# Antibody Fv design against glycine–tRNA ligase

Target (glycine–tRNA ligase, possibly a single domain): MFNDFEAEANRLIEEGLVHPAYDYILKCSHTFNLLDARGTVSVTERAGFLSRIRNMARKVARAFVEEREN

Starting Fv: VH: QVQLKESGPGLVAPSQSLSITCTVSGFSVSRTSNNWVRQPPEKGLEWLGMISSIGIINYNSALKSRLSITKDNSKSQVFLKMNSLQTDDTARYYCAMAFFTPFLDYWGQGTLVTVSA VL: NIMMTQSPSSLAVSAGEKVTMSCKSSQSVFNDLLGLMMLAWYQQKPGQSPKLLIYWASTRDSGVPDRFTGSGSGTDFTLTINSVQTEDLAVYYCHQYNILQTFGGGTKLEIK

Folding the sequences together gives this model.
């Protein structure tokens, strides 16, 4: 589920569909929080998940700031 | 051009349900976040809830038990249903859209709903 | 839930004067994921729908005059109108979108 949401978020970012991309990033964040709460995520895995979410979020934030002002 | 038009009943008896339709033209609701906001006469704005571009729904926590927001992407319509109306639910009900930003950058004209016996 | 408190509730000034109004949130409206302040200001003129004025706390929407300035961070925000015009007669609302969405109670601006 996380990987599928991540793939869709990245596809939507590339297409400039910022609102749907952000929604899928939120799904990634929620899915990670559920896995983390269950204690099934190692320290190394946790850092990896957070890095992937933040990279996508940074792209969406930039798109909101730059493209939506036009 | 994106345009929003609310359509509602005007007058509703107490304890009945309210149904309002927001029709969006000029763009697909699959690319926007769609929000409902109400404003009682001579009072401030109250956010009721939203349905995101991909169908994630959030409600005002104080009203959550009475609200249902849905949409039909193929018809470009967003729906608000509110149950158990009372006289203090009298307000202008707005459809508002996050289109260019995450904030409400497009607003309909609103539809007045009066709750009276 | 984040409470939004606006002050003053109303004020009246002469055209050309500077106006400052406050919006305070009960907790931070900074979105850690996006790195942005999820705070906007809306202008509602009599008989009209609200209109987005300022977003991300300080960015003016397209077509908004330079006399409107948004500032602040975290929990304390200010809308300033440097030289009020007669057409600025409106109620001004702040709005947060960090945790659900909340409007402030509004600040009514009147021109003497």
């Amino acid at each position: 589920m996380f990987n599928d949401f991540e793939a869709e978020a990245n596809r939507l970012i590339e297409e400039g569909l910022v609102h749907p991309a952000y929604d899928y990033i939120l799904k990634c964040s929620h899915t990670f929080n559920l896995l983390d709460a269950r204690g099934t995520v190692s320290v190394t895995e946790r850092a990896g998940f957070l890095s992937r979410i933040r990279n996508m979020a940074r792209k969406v934030a930039r798109a909101f700031v730059e493209e939506r002002e036009n | 051009q994106v345009q929003l038009k609310e359509s509602g009943p005007g007058l509703v008896a107490p304890s009945q349900s309210l149904s309002i339709t927001c029709t969006v033209s000029g763009f697909s609701v699959s690319r926007t976040s769609n929000n409902w906001v109400r404003q009682p006469p001579e009072k401030g704005l109250e956010w009721l809830g939203m349905i995101s571009s991909i169908g994630i729904i959030n409600y005002n926590s104080a009203l959550k038990s009475r609200l249902s927001i849905t949409k039909d992407n193929s018809k470009s319509q967003v729906f608000l249903k509110m149950n158990s109306l009372q006289t203090d639910d009298t307000a202008r009900y707005y459809c508002a859209m996050a289109f260019f930003t995450p904030f409400l950058d497009y607003w309909g004209q609103g539809t007045l709903v009066t709750v009276s016996a | 839930n984040i409470m939004m408190t606006q002050s003053p509730s109303s004020l009246a000034v002469s055209a050309g004067e500077k106006v400052t109004m406050s919006c305070k949130s009960s907790q931070s409206v900074f979105n850690d994921l996006l790195g942005l302040m999820m705070l906007a200001w809306y202008q509602q003129k009599p008989g009209q729908s609200p209109k987005l004025l300022i977003y991300w706390a300080s960015t003016r929407d397209s077509g908004v005059p330079d006399r409107f300035t948004g500032s602040g961070s975290g929990t304390d925000f200010t809308l300033t109108i440097n030289s009020v015009q007669t057409e600025d007669l409106a109620v001004y609302y702040c709005h947060q979108y960090n945790i659900l969405q909340t409007f402030g109670g509004g600040t009514k601006l009147e021109i003497k």

The site is mostly helical. The heavy chain meets the target from L17 to K27 and at F64 and R68, while the light chain covers Y22 and the face from A57 to V65. Binder residues carry H: or L: and are numbered sequentially along each chain, not by an antibody scheme; target residues have no prefix.

All structures and binding effects here are computed, and none are measured. Each round mutates the template, the best design so far, and is compared with it.

## The D23 patch and the helical face

Round 1 makes S to R at position H:53 and Y to R at L:55. The serine lies against P20 and hydrogen-bonds to D23; the tyrosine has no steady contact. Predicted affinity falls sharply, and no reliable pose emerges. Arginine may be too bulky beside D23, though either mutation could be responsible.

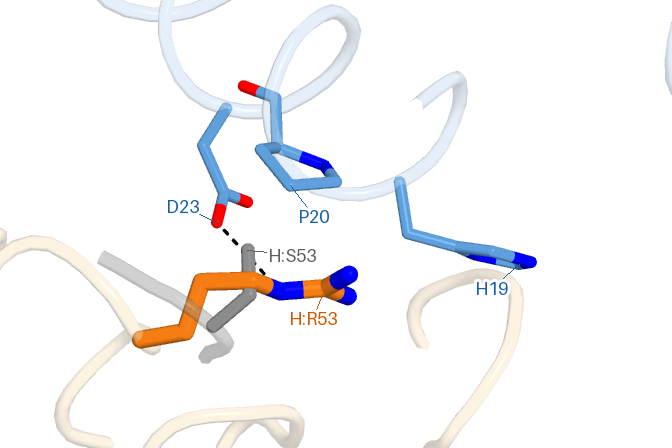
S to R at H:53 near H19, P20 and D23, with the old side chain gray, the new one orange and target residues blue. In every panel, a dashed line is a polar contact in that particular model; some don't hold up in repeat predictions, and the text doesn't count them.

Round 2 combines T to D at H:101, L to Y at L:36 and W to Y at L:56. The old residues bond to H19 through the backbone, touch A61, and cover F64 and V65, respectively. Computed binding goes far down. The complex cannot be placed with confidence, and the effects cannot be separated.

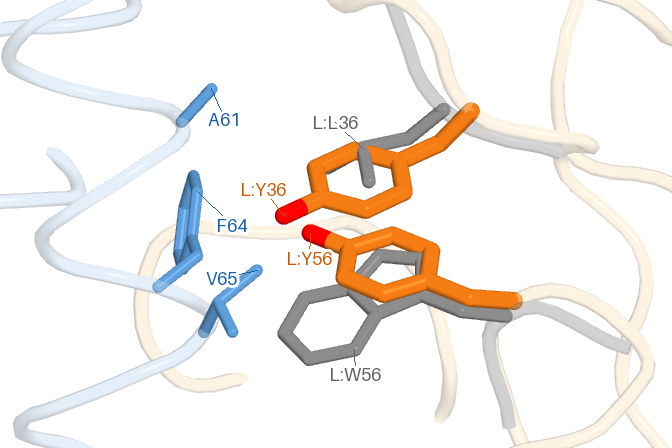
L to Y at L:36 and W to Y at L:56, overlaid on the earlier pose with A61, F64 and V65.

Round 3 changes S to N at both H:52 and H:53, which hydrogen-bond to D23. Predicted binding is reduced, and the pose is uncertain. Asparagine is also polar, but its extra length may spoil the bonding geometry.

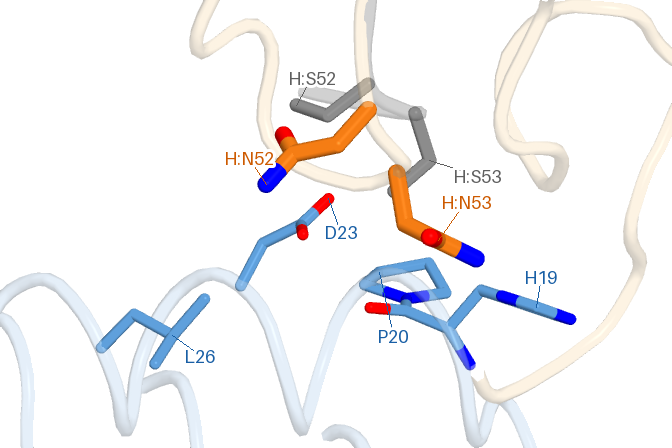
S to N at H:52 and H:53, overlaid on the earlier pose with H19, P20, D23 and L26.

## CDR-H3 and the charged margins

Round 4 tries F to L at H:100, where the ring rests on R68. Predicted affinity increases, and this becomes the template. Leucine touches both E67 and R68, and H:D105 gains a salt bridge to R68, perhaps because the smaller side chain leaves room.

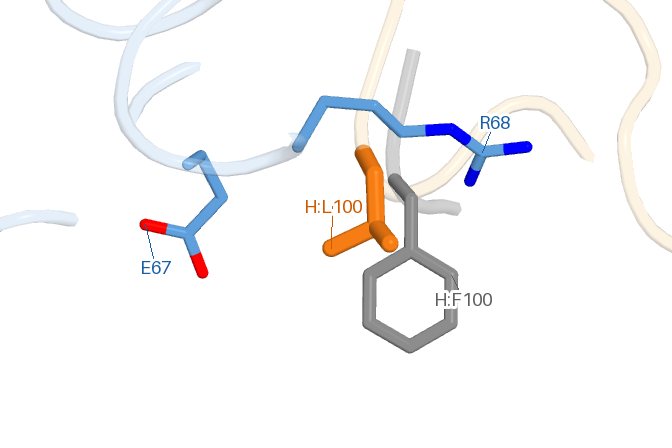
F to L at H:100, with E67 and R68.

Round 5 makes F to R at H:99, whose backbone bonds to H19. The mutation is predicted to diminish binding greatly. With no dependable pose, the cause is unclear.

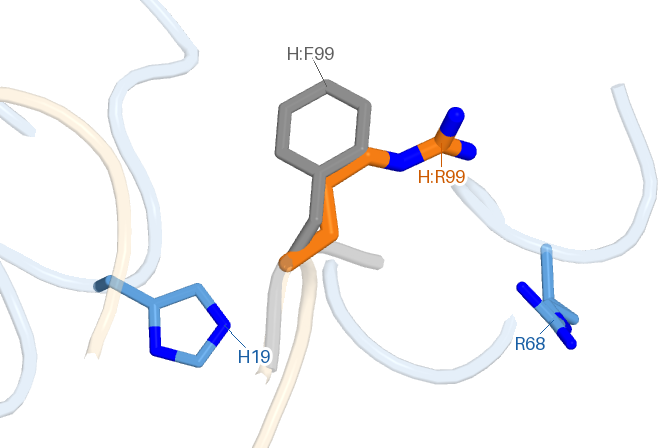
F to R at H:99, overlaid on the earlier pose with H19 and R68.

Round 6 introduces G to E at L:35, a CDR-L1 position without steady contact. Computed binding goes up, and the mutation is kept. Glutamate only grazes R54 and R58, but their opposite charge plausibly attracts it. L:W56 settles against V65, while H:I56 leaves K27.

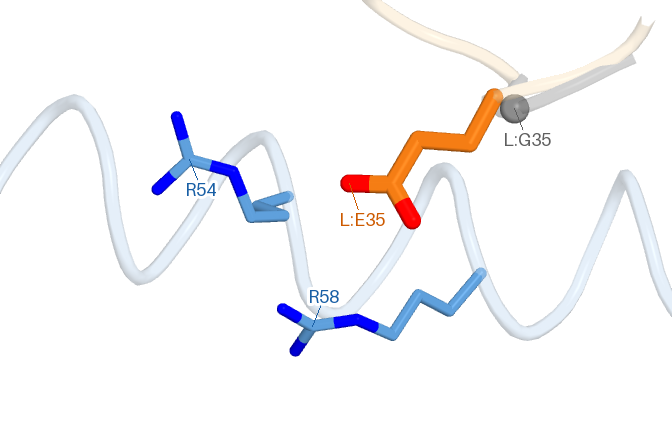
G to E at L:35, with R54 and R58.

Round 7 pairs I to L at H:56, which touches D23, with T to I at H:101, whose backbone bonds to H19. Predicted affinity decreases steeply. No trustworthy pose shows which mutation matters.

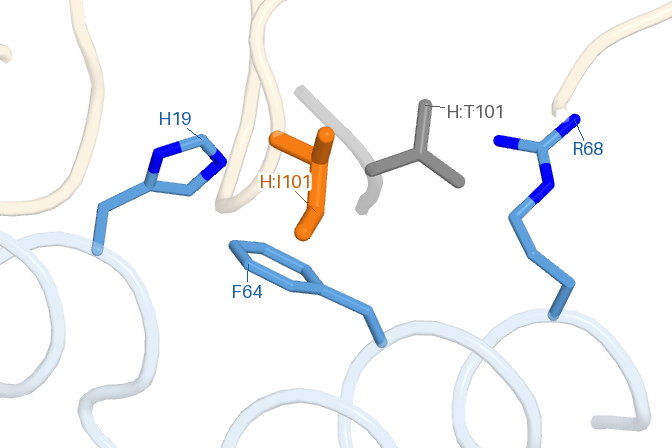
T to I at H:101, overlaid on the earlier pose with H19, F64 and R68.

Round 8 makes S to G at H:33, N to I at H:34 and F to R at H:99. The serine brushes H19, the asparagine has no steady contact, and the phenylalanine's backbone bonds to H19. Predicted binding is improved, and all three carry forward.

H:R99 keeps the backbone bond, while H:G33 and H:I34 make no steady contact. H:T32 now meets H19, H:I56 moves from D23 to K27, and H:I54 loses its bond to D23. Given round 5, arginine seems to depend on context, possibly on CDR-H1 changes that make room for it.

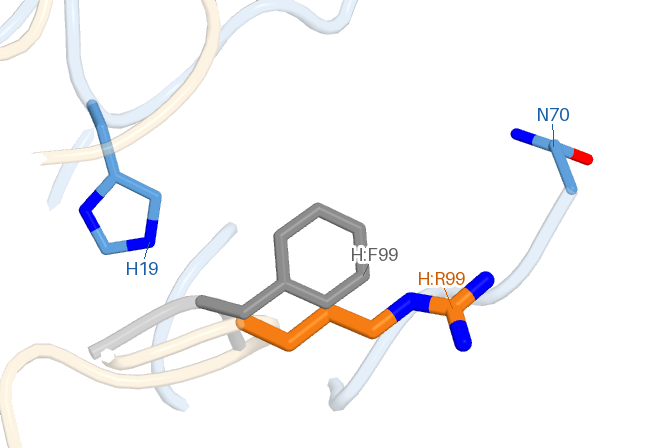
F to R at H:99, with H19 and N70.

## CDR-L1 and the nonpolar face

Round 9 makes T to V at H:32, which lies against H19, and L to I at L:33, which lies against A57. Predicted affinity drops a long way. The pose shifts: valine only skims H19, and isoleucine moves to L50 and I53, bonding to R54 through its backbone. CDR-H3 loses its H:L100–R68 and H:P102–F64 contacts.

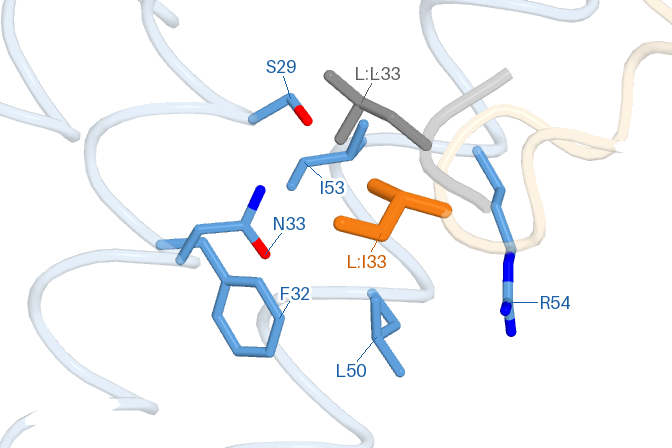
L to I at L:33, with the old binder overlaid on the new pose beside S29, F32, N33, L50, I53 and R54.

Round 10 makes L to I at L:33 alone, again replacing the leucine on A57. Computed binding goes down sharply. Isoleucine reaches S29, F32, L50 and I53 and bonds to R54 through its backbone, but leaves A57. Branching nearer the backbone may seat the loop differently, and the new contacts do not appear to compensate.

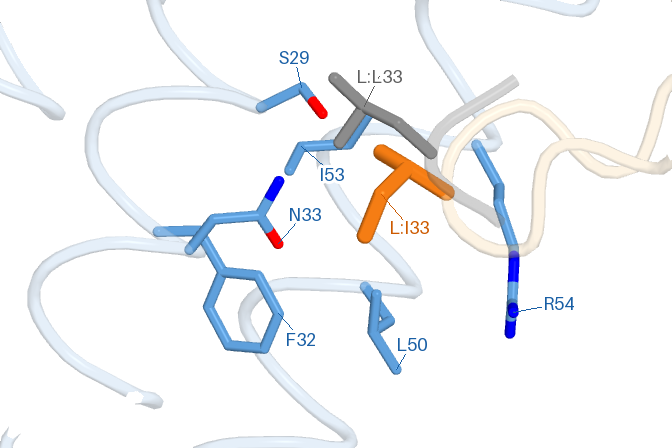
L to I at L:33 alone, with the old binder overlaid on the new pose beside S29, F32, N33, L50, I53 and R54.

Round 11 tests L to A at L:36, which covers A61 and V65. Predicted binding is greatly reduced, leaving no credible pose. Alanine is probably too short to cover this nonpolar patch.

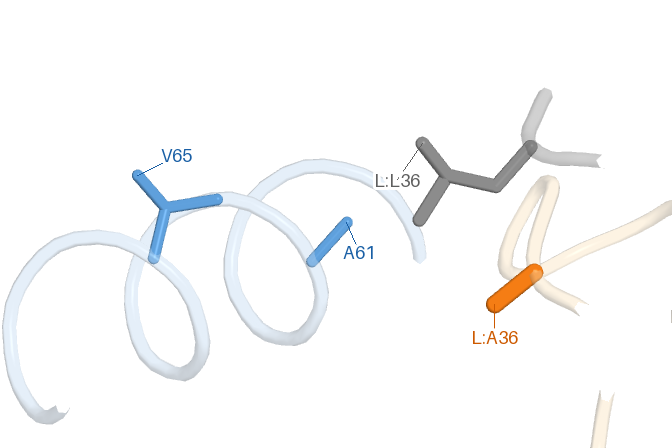
L to A at L:36, with A61 and V65.

## CDR-H3 around H19 and F64

Round 12 makes T to L at H:101, now only lightly touching H19 and F64. Predicted affinity decreases. Leucine forms a backbone bond to H19, so the contacts do not explain the loss.

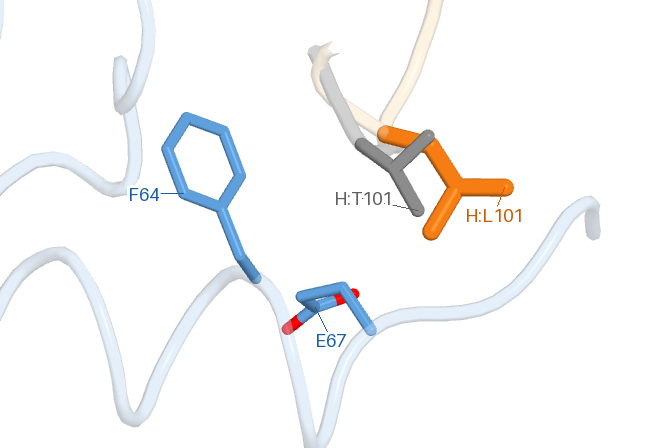
T to L at H:101, with F64 and E67.

Round 13 combines S to G at H:30, P to G at H:102 and L to F at L:36. The serine grazes P20, the proline rests on F64, and the leucine spans A61 and V65. Together they are predicted to diminish binding substantially. In a shifted pose, H:G30 still grazes P20, H:G102 loses F64 and L:F36 keeps only A61. L:L33 and L:L34 also leave A57 and A61, suggesting that the nonpolar face is poorly covered.

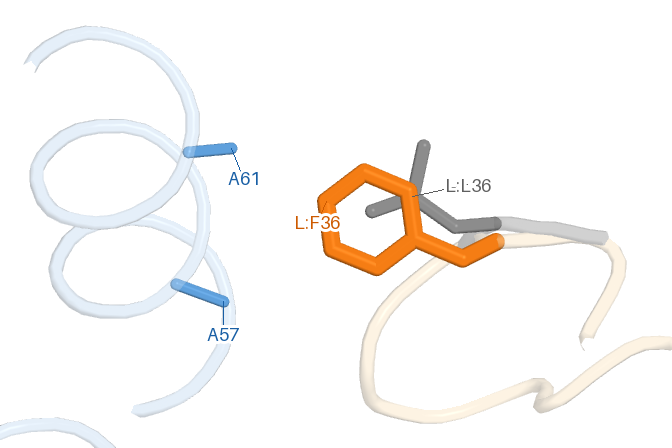
L to F at L:36, with the old binder overlaid on the new pose beside A57 and A61.

Round 14 makes A to S at H:98, which just reaches H19. Predicted affinity falls heavily. Serine touches H19 just as lightly and H:T101 regains its bond there, but H:L100 leaves R68 and L:L36 leaves A61. Even an added hydroxyl may disturb the loop's seating.

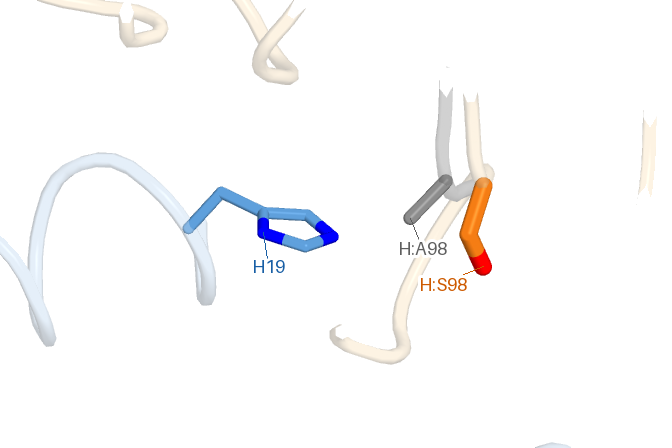
A to S at H:98, with H19.

## The L17 edge, H19 and the loop at E67

Round 15 makes R to H at H:31, which touches L17, and T to K at L:59, which has no steady contact. Predicted affinity rises, and both join the template. Histidine stays on L17, lysine finds no steady partner, and H:S53 loses its side-chain bond to D23. These contacts do not account for the gain.

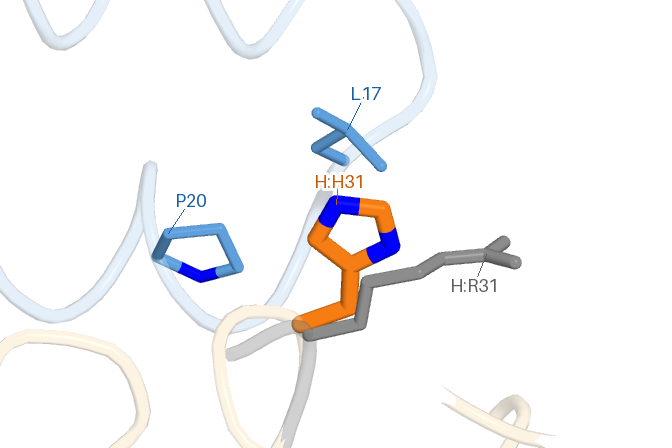
R to H at H:31, with L17 and P20.

Round 16 tries A to D at H:98, still in slight contact with H19. Computed binding goes far down. Aspartate hydrogen-bonds to H19, but H:T32 leaves H19, H:I56 leaves K27 and H:P102 leaves F64. As with serine, a larger, polar side chain seems to unsettle the surrounding fit.

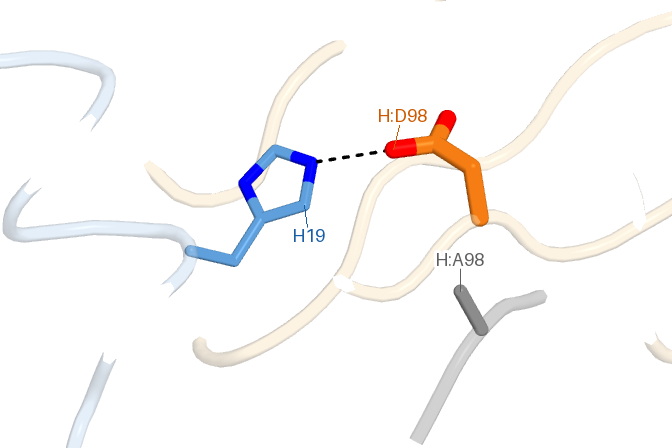
A to D at H:98, with H19.

Round 17 pairs P to N at H:102, which rests on F64, with L to I at L:33, which touches A57 and bonds to R54 through its backbone. Predicted binding is much reduced. Asparagine loses F64, isoleucine touches only I53, and H:R99 loses its bond to H19. Round 10 suggests that isoleucine alone could explain the drop.

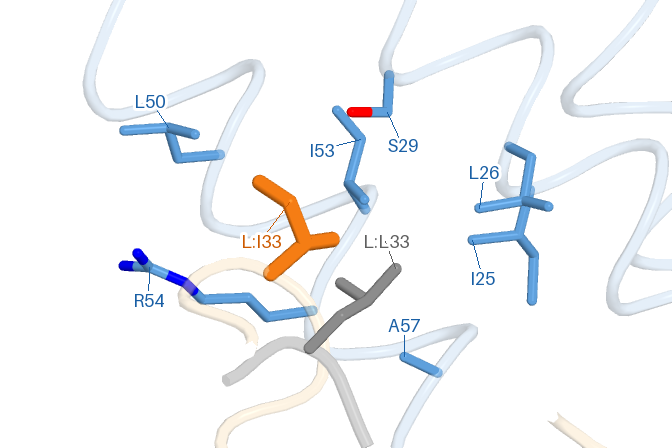
L to I at L:33, with I25, L26, S29, L50, I53, R54 and A57.

Round 18 makes Y to K at L:55 and D to N at L:61. The framework tyrosine now lies against R68 and hydrogen-bonds to it; the aspartate has no steady contact. The pair is predicted to boost binding and is kept.

L:K55 forms a salt bridge with E67, while L:N61 remains without a partner. H:R99 pairs with E69, H:L100 touches E69, and H:A98 bonds to H19 through its backbone. Both mutations make the binder more positive, which likely suits these glutamates.

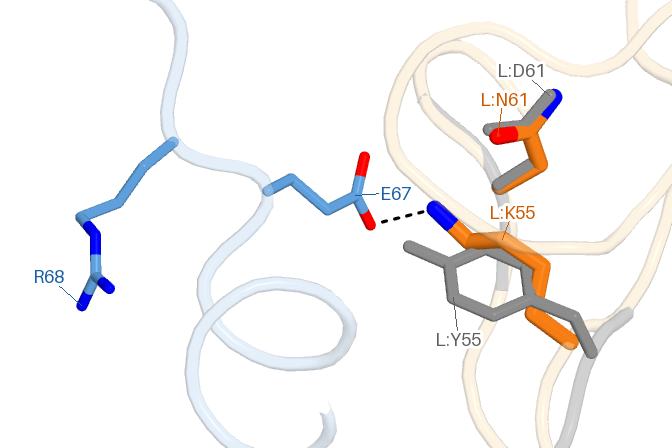
Y to K at L:55 and D to N at L:61, with E67 and R68.

## The resulting interface

The round 18 design is the best overall, with a confidently modelled interface and far better predicted binding than the start. It carries H:H31, H:G33, H:I34, H:R99, H:L100, L:E35, L:K55, L:K59 and L:N61.

Final Fv: VH: QVQLKESGPGLVAPSQSLSITCTVSGFSVSHTGINWVRQPPEKGLEWLGMISSIGIINYNSALKSRLSITKDNSKSQVFLKMNSLQTDDTARYYCAMARLTPFLDYWGQGTLVTVSA VL: NIMMTQSPSSLAVSAGEKVTMSCKSSQSVFNDLLELMMLAWYQQKPGQSPKLLIKWASKRNSGVPDRFTGSGSGTDFTLTINSVQTEDLAVYYCHQYNILQTFGGGTKLEIK

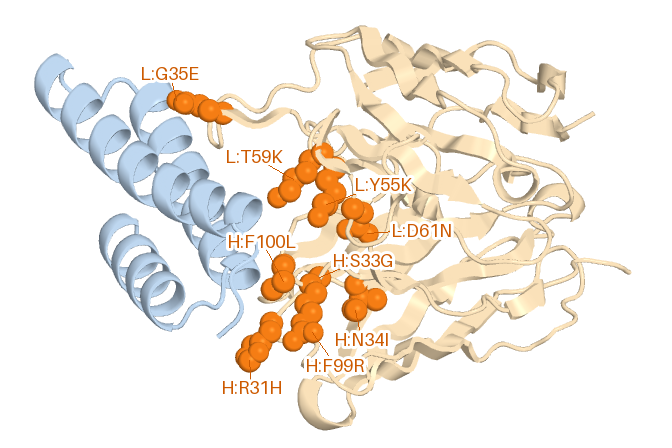
The final complex, with the target pale blue, the binder pale orange and side chains that differ from the start as orange spheres.

## What the target wants

The predictions favor keeping a closely fitted core. H19 takes backbone hydrogen bonds from H:A98, H:R99 and H:T101, with alanine preferred at H:98 and threonine at H:101. D23 pairs with small serines at H:52 and H:53, beside H:I54 on P20, Y24 and K27. The face from A57 to V65 suits leucines at L:33, L:34 and L:36, with H:P102 and L:W56 on F64.

At the margins, the predictions favor complementary charge: L:E35 against R54, L:K55 and L:K59 against E67, and H:R99 against E69. The last three arrive with other mutations, so their individual value is unknown. Leucine is preferred to phenylalanine at H:100.

The predictions argue against isoleucine at L:33, alanine at L:36, serine or aspartate at H:98, leucine at H:101, enlarging the serine pair, and arginine at H:99 without its accompanying mutations. A new contact seems to be worth little when it displaces the existing fit.